# Shaping a minibinder against a small heat shock protein domain

The target is an SHSP domain-containing protein from unclassified Gemmatimonadota: MAHGRPVGFVASPKWKPPTDIYETAGEFVLHMDIAGMRAEDFSVEFADGILTISGERTPRREGKRHYHAMEVQVGPFERRFRVPVPVNPSSIHASYEHGFLEVRLTKIPDRRSGPQSVKVT

The starting binder has 91 residues: SEIDIEELRKMLKKIGFSDKEIEEVIKGLRKYPEEMKKAIEIMKKYVEKMGEKEIPEDMKRTMQIMIFQVVLYPEEGTVEEFKRAMERYLQ

In silico complex, binder last:
């Protein structure tokens, strides 16, 4: 623990998992490639409009290796994403299948554009 | 090469950023001027391409998401991801 880094949220993790972000009519969706991990090796948090995914991918240890290419990224990661639409924070749902993490949040409809009734007294 | 802050505010309002979000972008620009200037120029290019046309909602959301990725991870690679995300709006 001699080189604990400051936990500034601008600090760069060692690797940056590839991530798709998209919306459907009802949901905000994040789709992240973190293959080779178990669900307990990472966490998903949503607070203050920021979705945070962090964890550590550990290389498998199988004897001596003489690499000719070494492109699979391992070690700690942290990705943070601002969610730019109103969502129900209790709707967050995460699933991890085939090495892909999918995080879904249900959007809150915008009510401000509807007509308003005025009481006459 | 300097970014006009008031012009930036007007553009960000047109895209649909809240006042809070605009201040976060400006803070990012002051802290990481090289990366943020590149990201702002990406947005400016596509906003200018629209002229008087309304900016598609999908394009606005891409800009909103990706500019904050540059704020959070001010690296050349993040700017390149923003550029790539916007390329689907080329004709």
């Amino acid at each position: 623990m001699a080189h604990g880094r400051p936990v500034g949220f601008v600090a760069s993790p060692k690797w940056k998992p590839p991530t798709d972000i998209y919306e459907t009519a009802g949901e905000f969706v994040l789709h992240m490639d973190i293959a080779g991990m178990r669900a307990e090796d990472f966490s998903v948090e949503f607070a203050d409009g920021i979705l945070t995914i962090s964890g550590e991918r550990t290389p498998r240890r199988e004897g001596k290796r003489h690499y000719h290419a070494m492109e699979v990224q391992v070690g700690p990661f942290e990705r943070r994403f601002r969610v730019p639409v109103p969502v129900n924070p209790s709707s967050i749902h995460a699933s991890y299948e085939h090495g892909f993490l999918e995080v879904r949040l249900t959007k809150i409809p915008d009510r401000r554009s509807g007509p308003q009734s005025v009481k006459v007294t | 090469s300097e970014i006009d802050i008031e012009e930036l505010r007007k553009m960000l309002k047109k895209i649909g950023f809240s006042d809070k979000e605009i201040e976060e972008v400006i803070k990012g620009l002051r802290k990481y001027p090289e990366e943020m200037k590149k990201a702002i120029e990406i947005m400016k290019k596509y906003v200018e391409k629209m002229g008087e046309k309304e900016i598609p909602e999908d394009m606005k959301r891409t800009m909103q998401i990706m500019i904050f990725q540059v704020v959070l991870y001010p690296e050349e690679g993040t700017v390149e991801e923003f550029k790539r995300a916007m390329e689907r709006y080329l004709q």

The site centres on the target's strand from Glu78 to Arg82, rich in arginine. Nearby lie hydrophobic Ile21, Phe28, Ile50, Pro84 and Val85, along with charged Lys16, Glu23 and Lys107. The binder meets it mainly through helix 4, with help from the following loop and helices 2 and 5.

All structures and binding effects here are computed, not measured. Each candidate is made from, and compared with, the current lead, initially the starting binder.

## 1. I65M/Q69W

With I65M/Q69W, the binder is predicted to grip the target much worse. In helix 4, Ile65 rests against target Ile21, Phe28 and Pro84, while Gln69 hydrogen-bonds to target Arg79 and the Arg80 backbone and touches Phe81. The variant cannot be placed reliably, and neither mutation can be blamed individually.

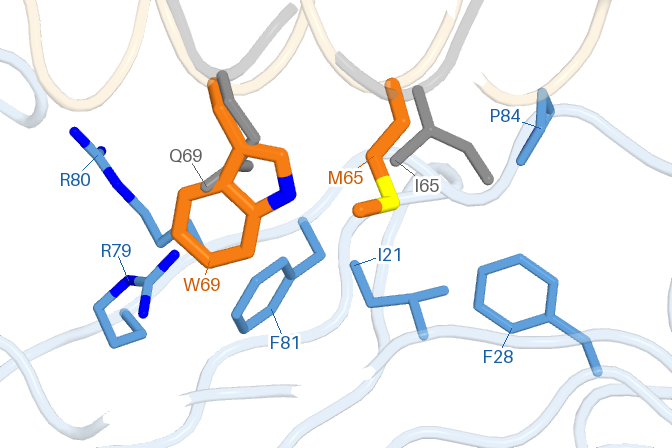
I65M/Q69W overlaid on the earlier pose near target Ile21, Phe28, Arg79 to Phe81 and Pro84, with old side chains gray, new ones orange and target residues blue. Only one of the repeated predictions is pictured each time, with dashes for its possible hydrogen bonds; the text counts only contacts that most of the models share.

## 2. E75H

The E75H variant loses predicted affinity. The binder's Glu75 sits in a loop without lasting target contacts, and the variant's position is uncertain. Contacts do not explain the loss, though removing negative charge near a basic site may matter.

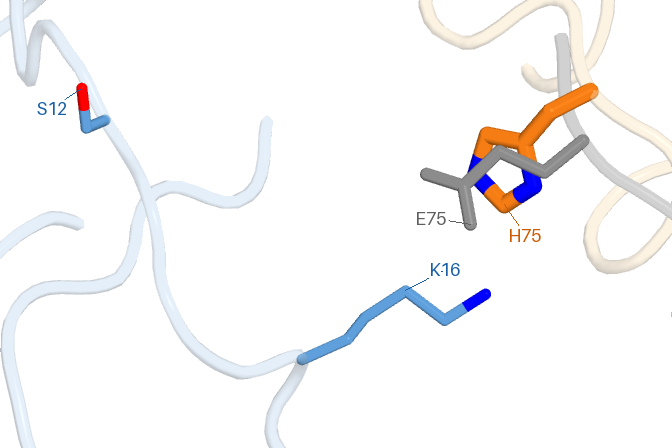
E75H with target Ser12 and Lys16.

## 3. E24W

Carrying E24W, the binder is probably much weaker than the current lead. Glu24, in helix 2, forms a salt bridge with target Arg82. Tryptophan cannot supply that negative charge, and no dependable binding arrangement emerges.

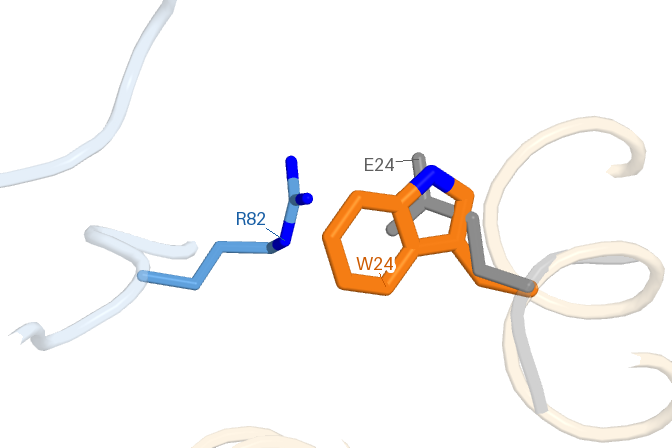
E24W overlaid on the earlier pose beside target Arg82.

## 4. R61F/Q69F

R61F/Q69F sharply reduces predicted binding. Arg61, in helix 4, pairs with target Glu23 and touches Val85, although it lies near the like-charged Lys107. Phenylalanine side chains can replace neither this salt bridge nor the hydrogen bonds of the binder's Gln69, and the complex is poorly defined.

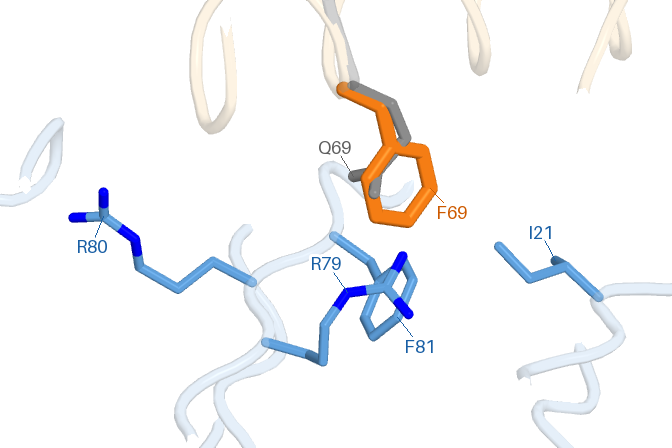
Q69F overlaid on the earlier pose with target Ile21, Arg79, Arg80 and Phe81.

## 5. R61M

I read R61M as a loss for predicted binding. Methionine keeps a long side chain that could suit target Val85, but has no charge for Glu23. The variant's placement is doubtful, suggesting that hydrophobic contact alone is insufficient here.

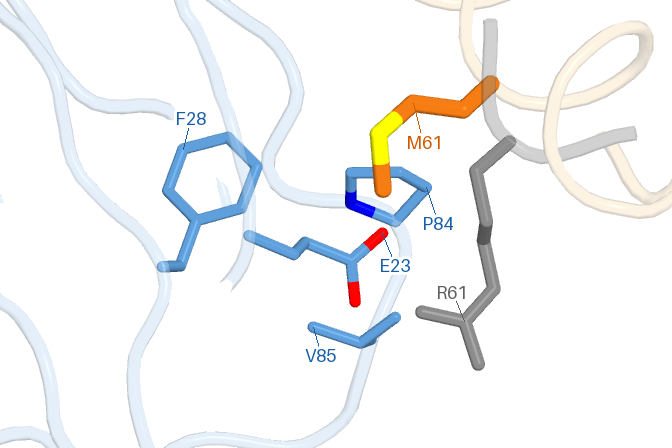
R61M with target Glu23, Phe28, Pro84 and Val85.

## 6. Q69Y

With Q69Y, the modelled grip is much worse, and no clear pose emerges. Tyrosine can hydrogen-bond, but its hydroxyl lies beyond a rigid ring. It probably cannot reproduce the way glutamine's amide meets target Arg79 and the Arg80 backbone.

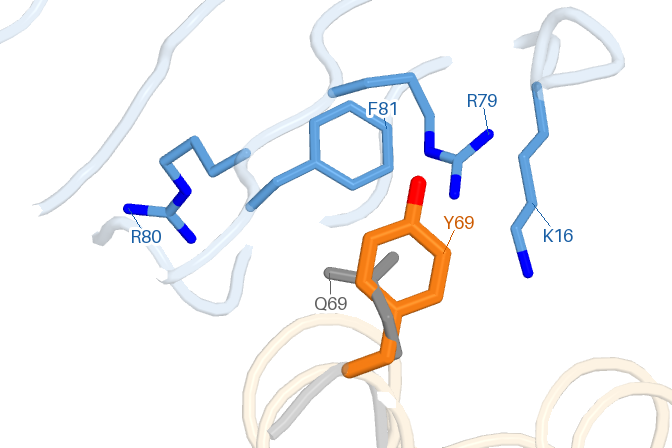
Q69Y overlaid on the earlier pose with target Lys16, Arg79, Arg80 and Phe81.

## 7. Q69R/L72A

The Q69R/L72A variant loses a great deal of predicted affinity. Arginine brings positive charge toward target Arg79, while alanine shortens the helix 4 side chain that leans on target Arg80. Either could hurt, but the variant has no trustworthy pose to inspect.

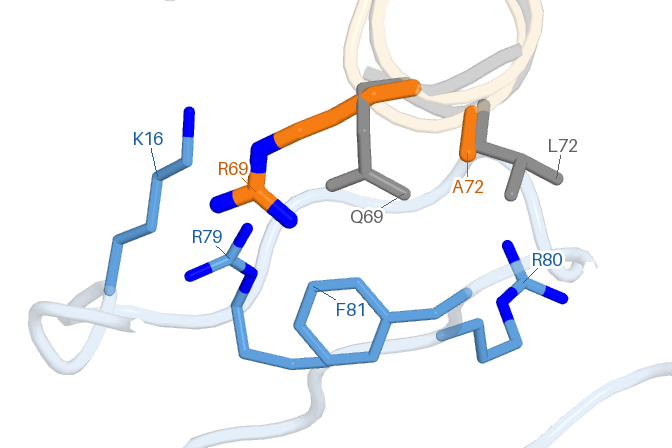
Q69R/L72A overlaid on the earlier pose with target Lys16, Arg79, Arg80 and Phe81.

## 8. E24Y

Carrying E24Y, the binder is expected to be much weaker than the current lead. Its docking is uncertain, as with tryptophan. An aromatic ring can stack against arginine, but here that seems a poor substitute for the salt bridge to target Arg82.

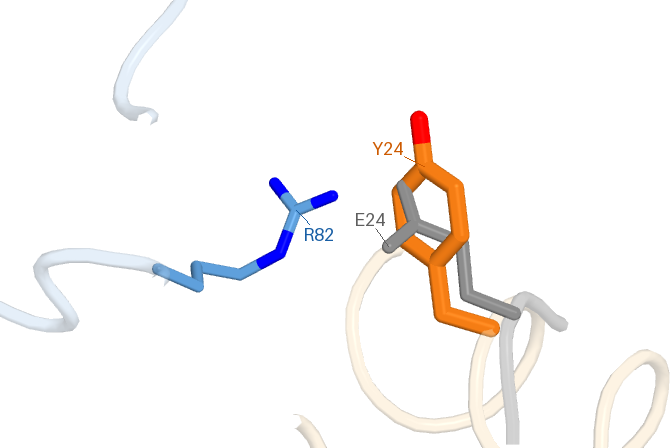
E24Y overlaid on the earlier pose beside target Arg82.

## 9. E24T/E81F

E24T/E81F greatly reduces computed binding. It removes two of the binder's salt bridges: Glu24 to target Arg82, and Glu81, in helix 5, to target Lys16. No convincing complex results, and the cost of each mutation is unknown.

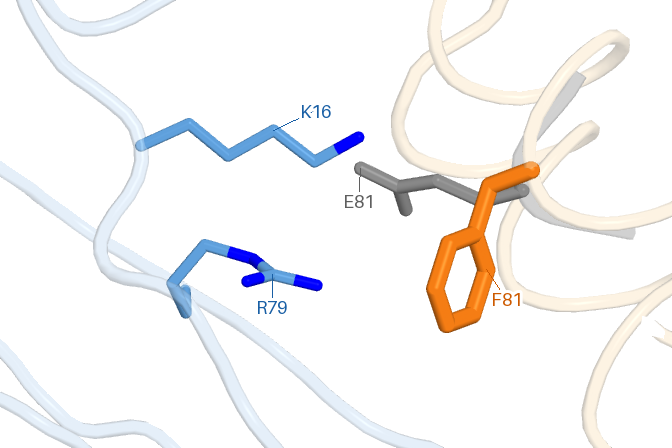
E81F overlaid on the earlier pose with target Lys16 and Arg79.

## 10. L72K

As I see it, L72K is a large predicted loss for binding. The binder's Leu72 lies against target Arg80, so lysine would bring like charges together. Repulsion is a plausible cause, though the variant's geometry is too uncertain to confirm it.

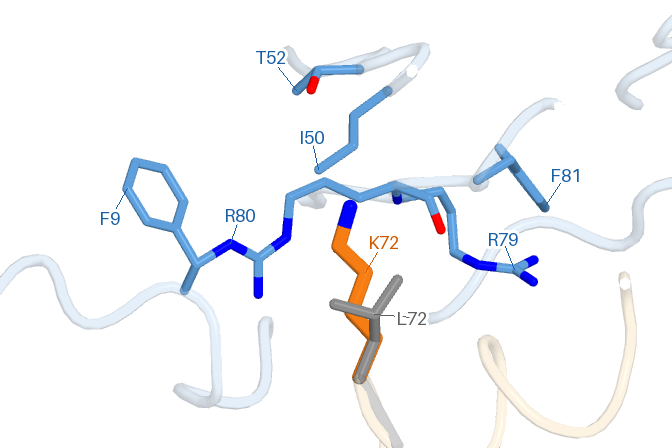
L72K overlaid on the earlier pose with target Ile50 and Arg79 to Phe81.

## 11. R61P

With R61P, the binder is predicted to hold the target less well. Proline gives up the salt bridge to target Glu23 and may also distort helix 4. The prediction settles on no reliable arrangement.

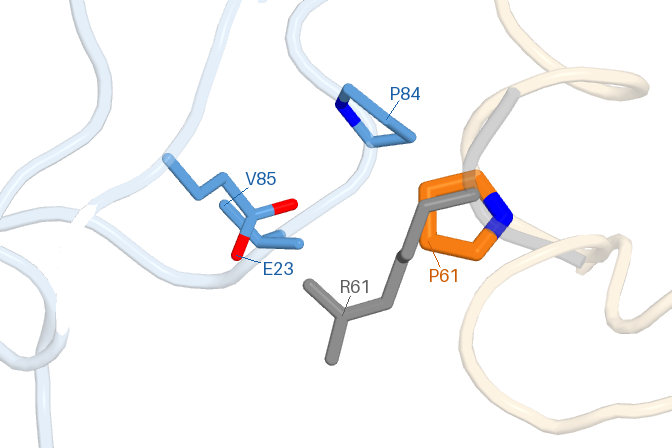
R61P with target Glu23, Pro84 and Val85.

## 12. Y73W/E81N

The Y73W/E81N variant loses much of its predicted affinity and lacks a credible pose. The binder's loop residue Tyr73 touches target Arg79 and hydrogen-bonds to the backbone of Glu78 and Arg80. Tryptophan lacks its hydroxyl, and asparagine cannot keep the salt bridge to target Lys16. Either change could be responsible.

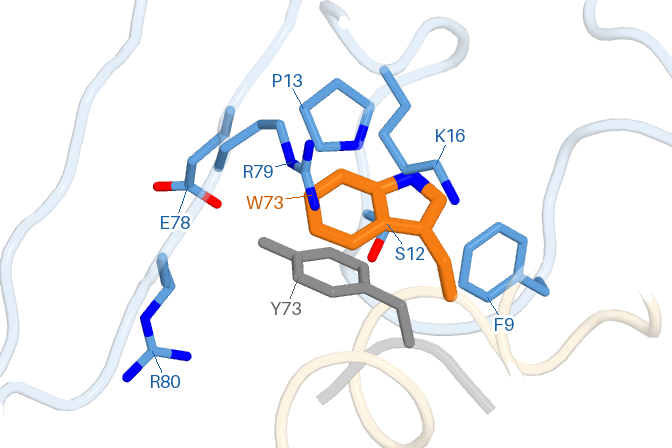
Y73W with target Lys16, Glu78, Arg79 and Arg80.

## 13. E24R

Carrying E24R, the binder is probably far weaker than the current lead, and its placement is unresolved. Attraction to target Arg82 would become repulsion. Every replacement tried for the binder's Glu24 removes its negative charge, the simplest explanation for their losses.

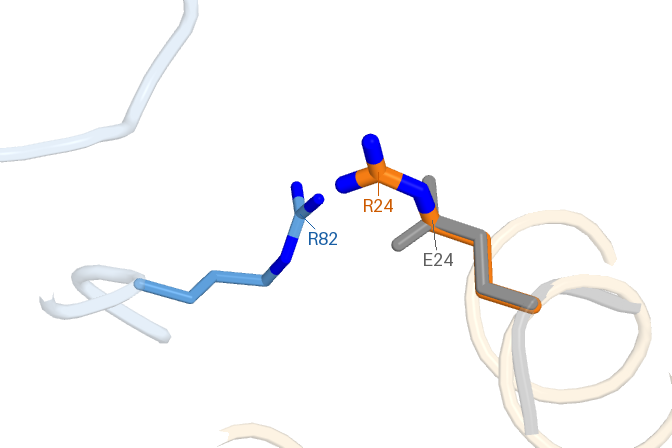
E24R overlaid on the earlier pose beside target Arg82.

## 14. R61K

R61K reduces predicted binding and leaves the pose in doubt. Lysine keeps the positive charge, so charge alone seems insufficient. Arginine's longer reach and broad guanidinium group may better suit target Glu23 and Val85.

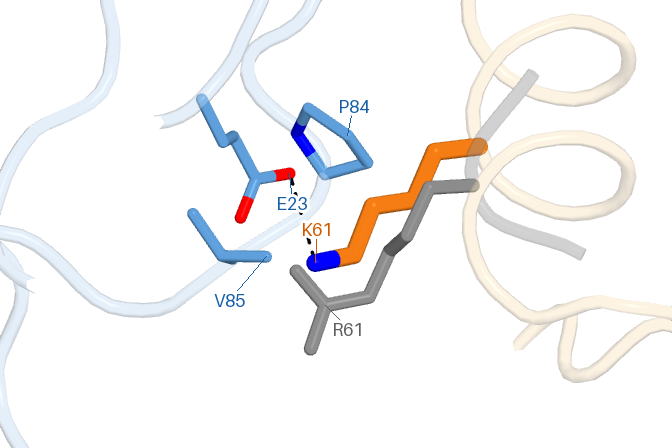
R61K with target Glu23, Pro84 and Val85.

## 15. G28D/L72E

I read G28D/L72E as a large gain for predicted binding. Glu72 keeps leucine's contact with target Arg80 and adds a salt bridge, consistent with the loss seen for lysine. The binder's Phe68 gains contacts with target Arg80 and Phe81, and its Tyr73 with target Lys16.

Position 28, in binder helix 2, has no persistent target contact before or after. The new salt bridge is an appealing explanation, but neither mutation is tested alone. This candidate becomes the current lead, carrying both forward.

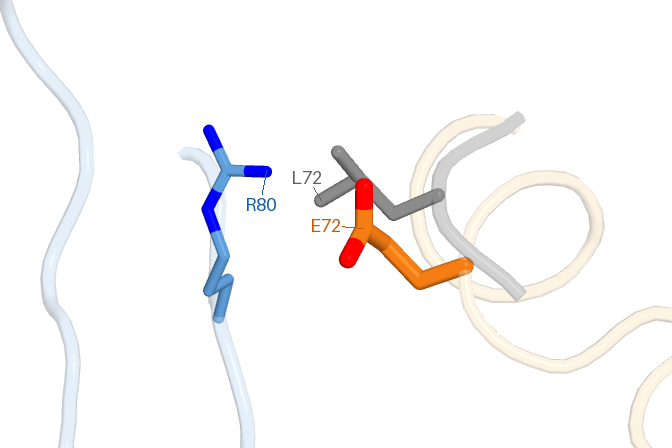
L72E beside target Arg80.

## 16. Q64D/F68Y

With Q64D/F68Y, the predicted grip is about the same. In helix 4, Asp64 keeps glutamine's contact with target Pro84 and adds a salt bridge to Arg82. Tyr68 retains phenylalanine's contacts with target Ile50, Arg80, Phe81 and Arg82, adding a hydrogen bond to Arg80.

However, the binder's Glu72 loses its salt bridge to that arginine, and its Glu76 loses contact with target Lys16. Gains and losses may cancel. Neither mutation is kept.

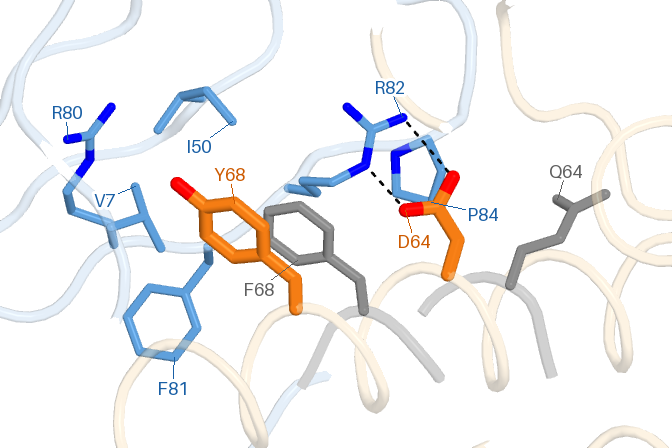
Q64D/F68Y with target Ile50, Arg80, Phe81, Arg82 and Pro84.

## 17. Y73R

The Y73R variant gains predicted affinity. In the current lead, Tyr73 touches target Lys16 and Arg79 and hydrogen-bonds to the Glu78 backbone. Arginine keeps the Lys16 contact and bonds to the target's Trp15 backbone instead, despite lying near positive Arg79.

Elsewhere, the binder's Gly16 backbone and Glu21 gain contacts with target Arg82, while its Glu76 leaves target Lys16. The benefit may therefore come partly from a resettled interface. Y73R joins the current lead.

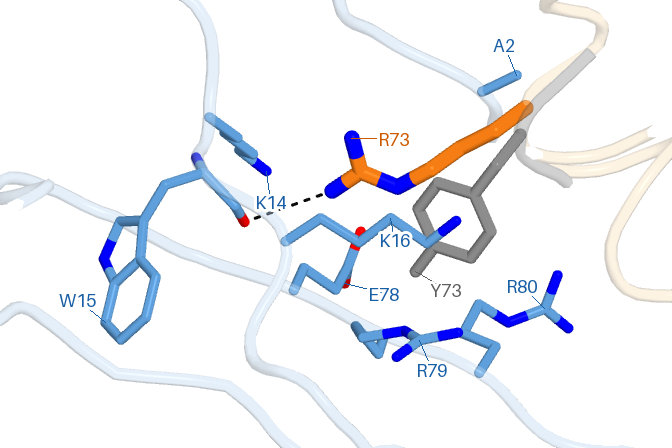
Y73R with target Trp15, Lys16, Glu78 and Arg79.

## 18. R61K

Carrying R61K on this background, the binder is predicted to be much weaker than the current lead. Arg61 pairs with target Glu23 and lies against Pro84 and Val85. Lysine maintains no contact, and the binder shifts position, suggesting that arginine helps anchor it.

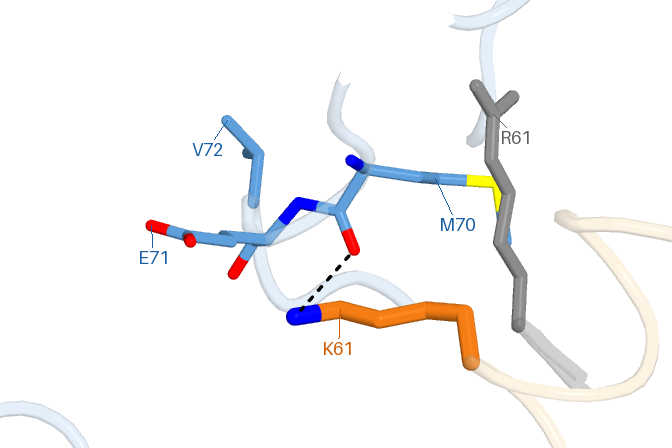
R61K with the old binder overlaid on the new pose, beside target Met70, Glu71 and Val72.

## 19. E21D

E21D reduces predicted binding. The binder's Glu21, in helix 2, both lies against target Arg82 and forms a salt bridge with it. Aspartate, one carbon shorter, keeps only the bridge. The binder's Gly16 and Gln64 also lose their Arg82 contacts, so glutamate's length may help position that arginine. The mutation is not kept.

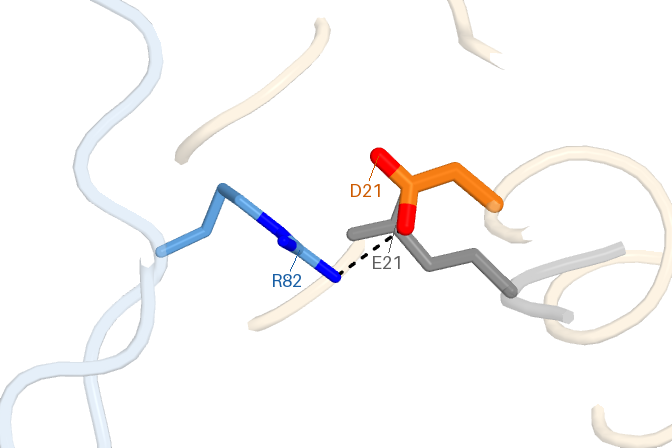
E21D beside target Arg82.

## What this target wants from a binder

The best design is candidate 17, carrying G28D/L72E/Y73R: SEIDIEELRKMLKKIGFSDKEIEEVIKDLRKYPEEMKKAIEIMKKYVEKMGEKEIPEDMKRTMQIMIFQVVERPEEGTVEEFKRAMERYLQ

It is predicted to bind far better than the starting binder, with a confidently modelled interface.

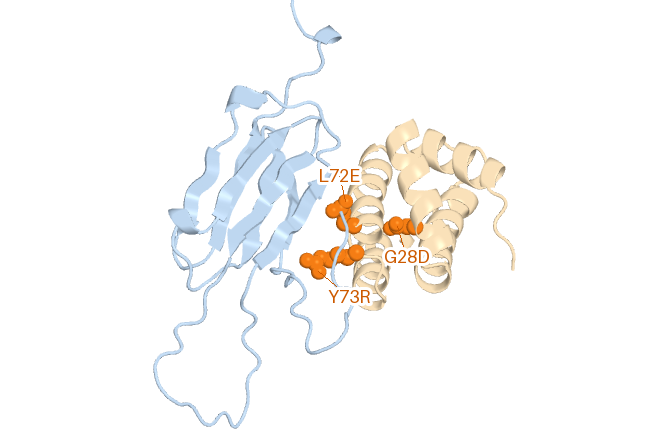
The final complex, with the target pale blue, the binder pale orange and side chains that differ from the start as orange spheres.

The predictions favor a hydrophobic centre on helix 4: Ile65 against target Ile21, Phe28 and Pro84, and an aromatic ring at binder position 68 against target Ile50 and Arg80 to Arg82. Two polar binder residues flank it. Arg61 reaches target Glu23, and Gln69 bonds to target Arg79 and the Arg80 backbone.

They also favor acids facing the target's basic residues: binder Glu72 for Arg80, Glu81 for Lys16, and Glu21 for Arg82. That last arginine also receives hydrogen bonds from binder Gln64 and the Gly16 backbone. The binder's Glu24 is worth keeping, although its starting salt bridge is absent from the final interface. At binder position 73, arginine reaching the target's Trp15 backbone is preferred to tyrosine.

The predictions argue against replacing Arg61, even with lysine, placing bulky residues at 69, putting positive charge at 24 or 72, or shortening Glu21. Here, the reach and shape of a side chain appear to matter alongside its charge.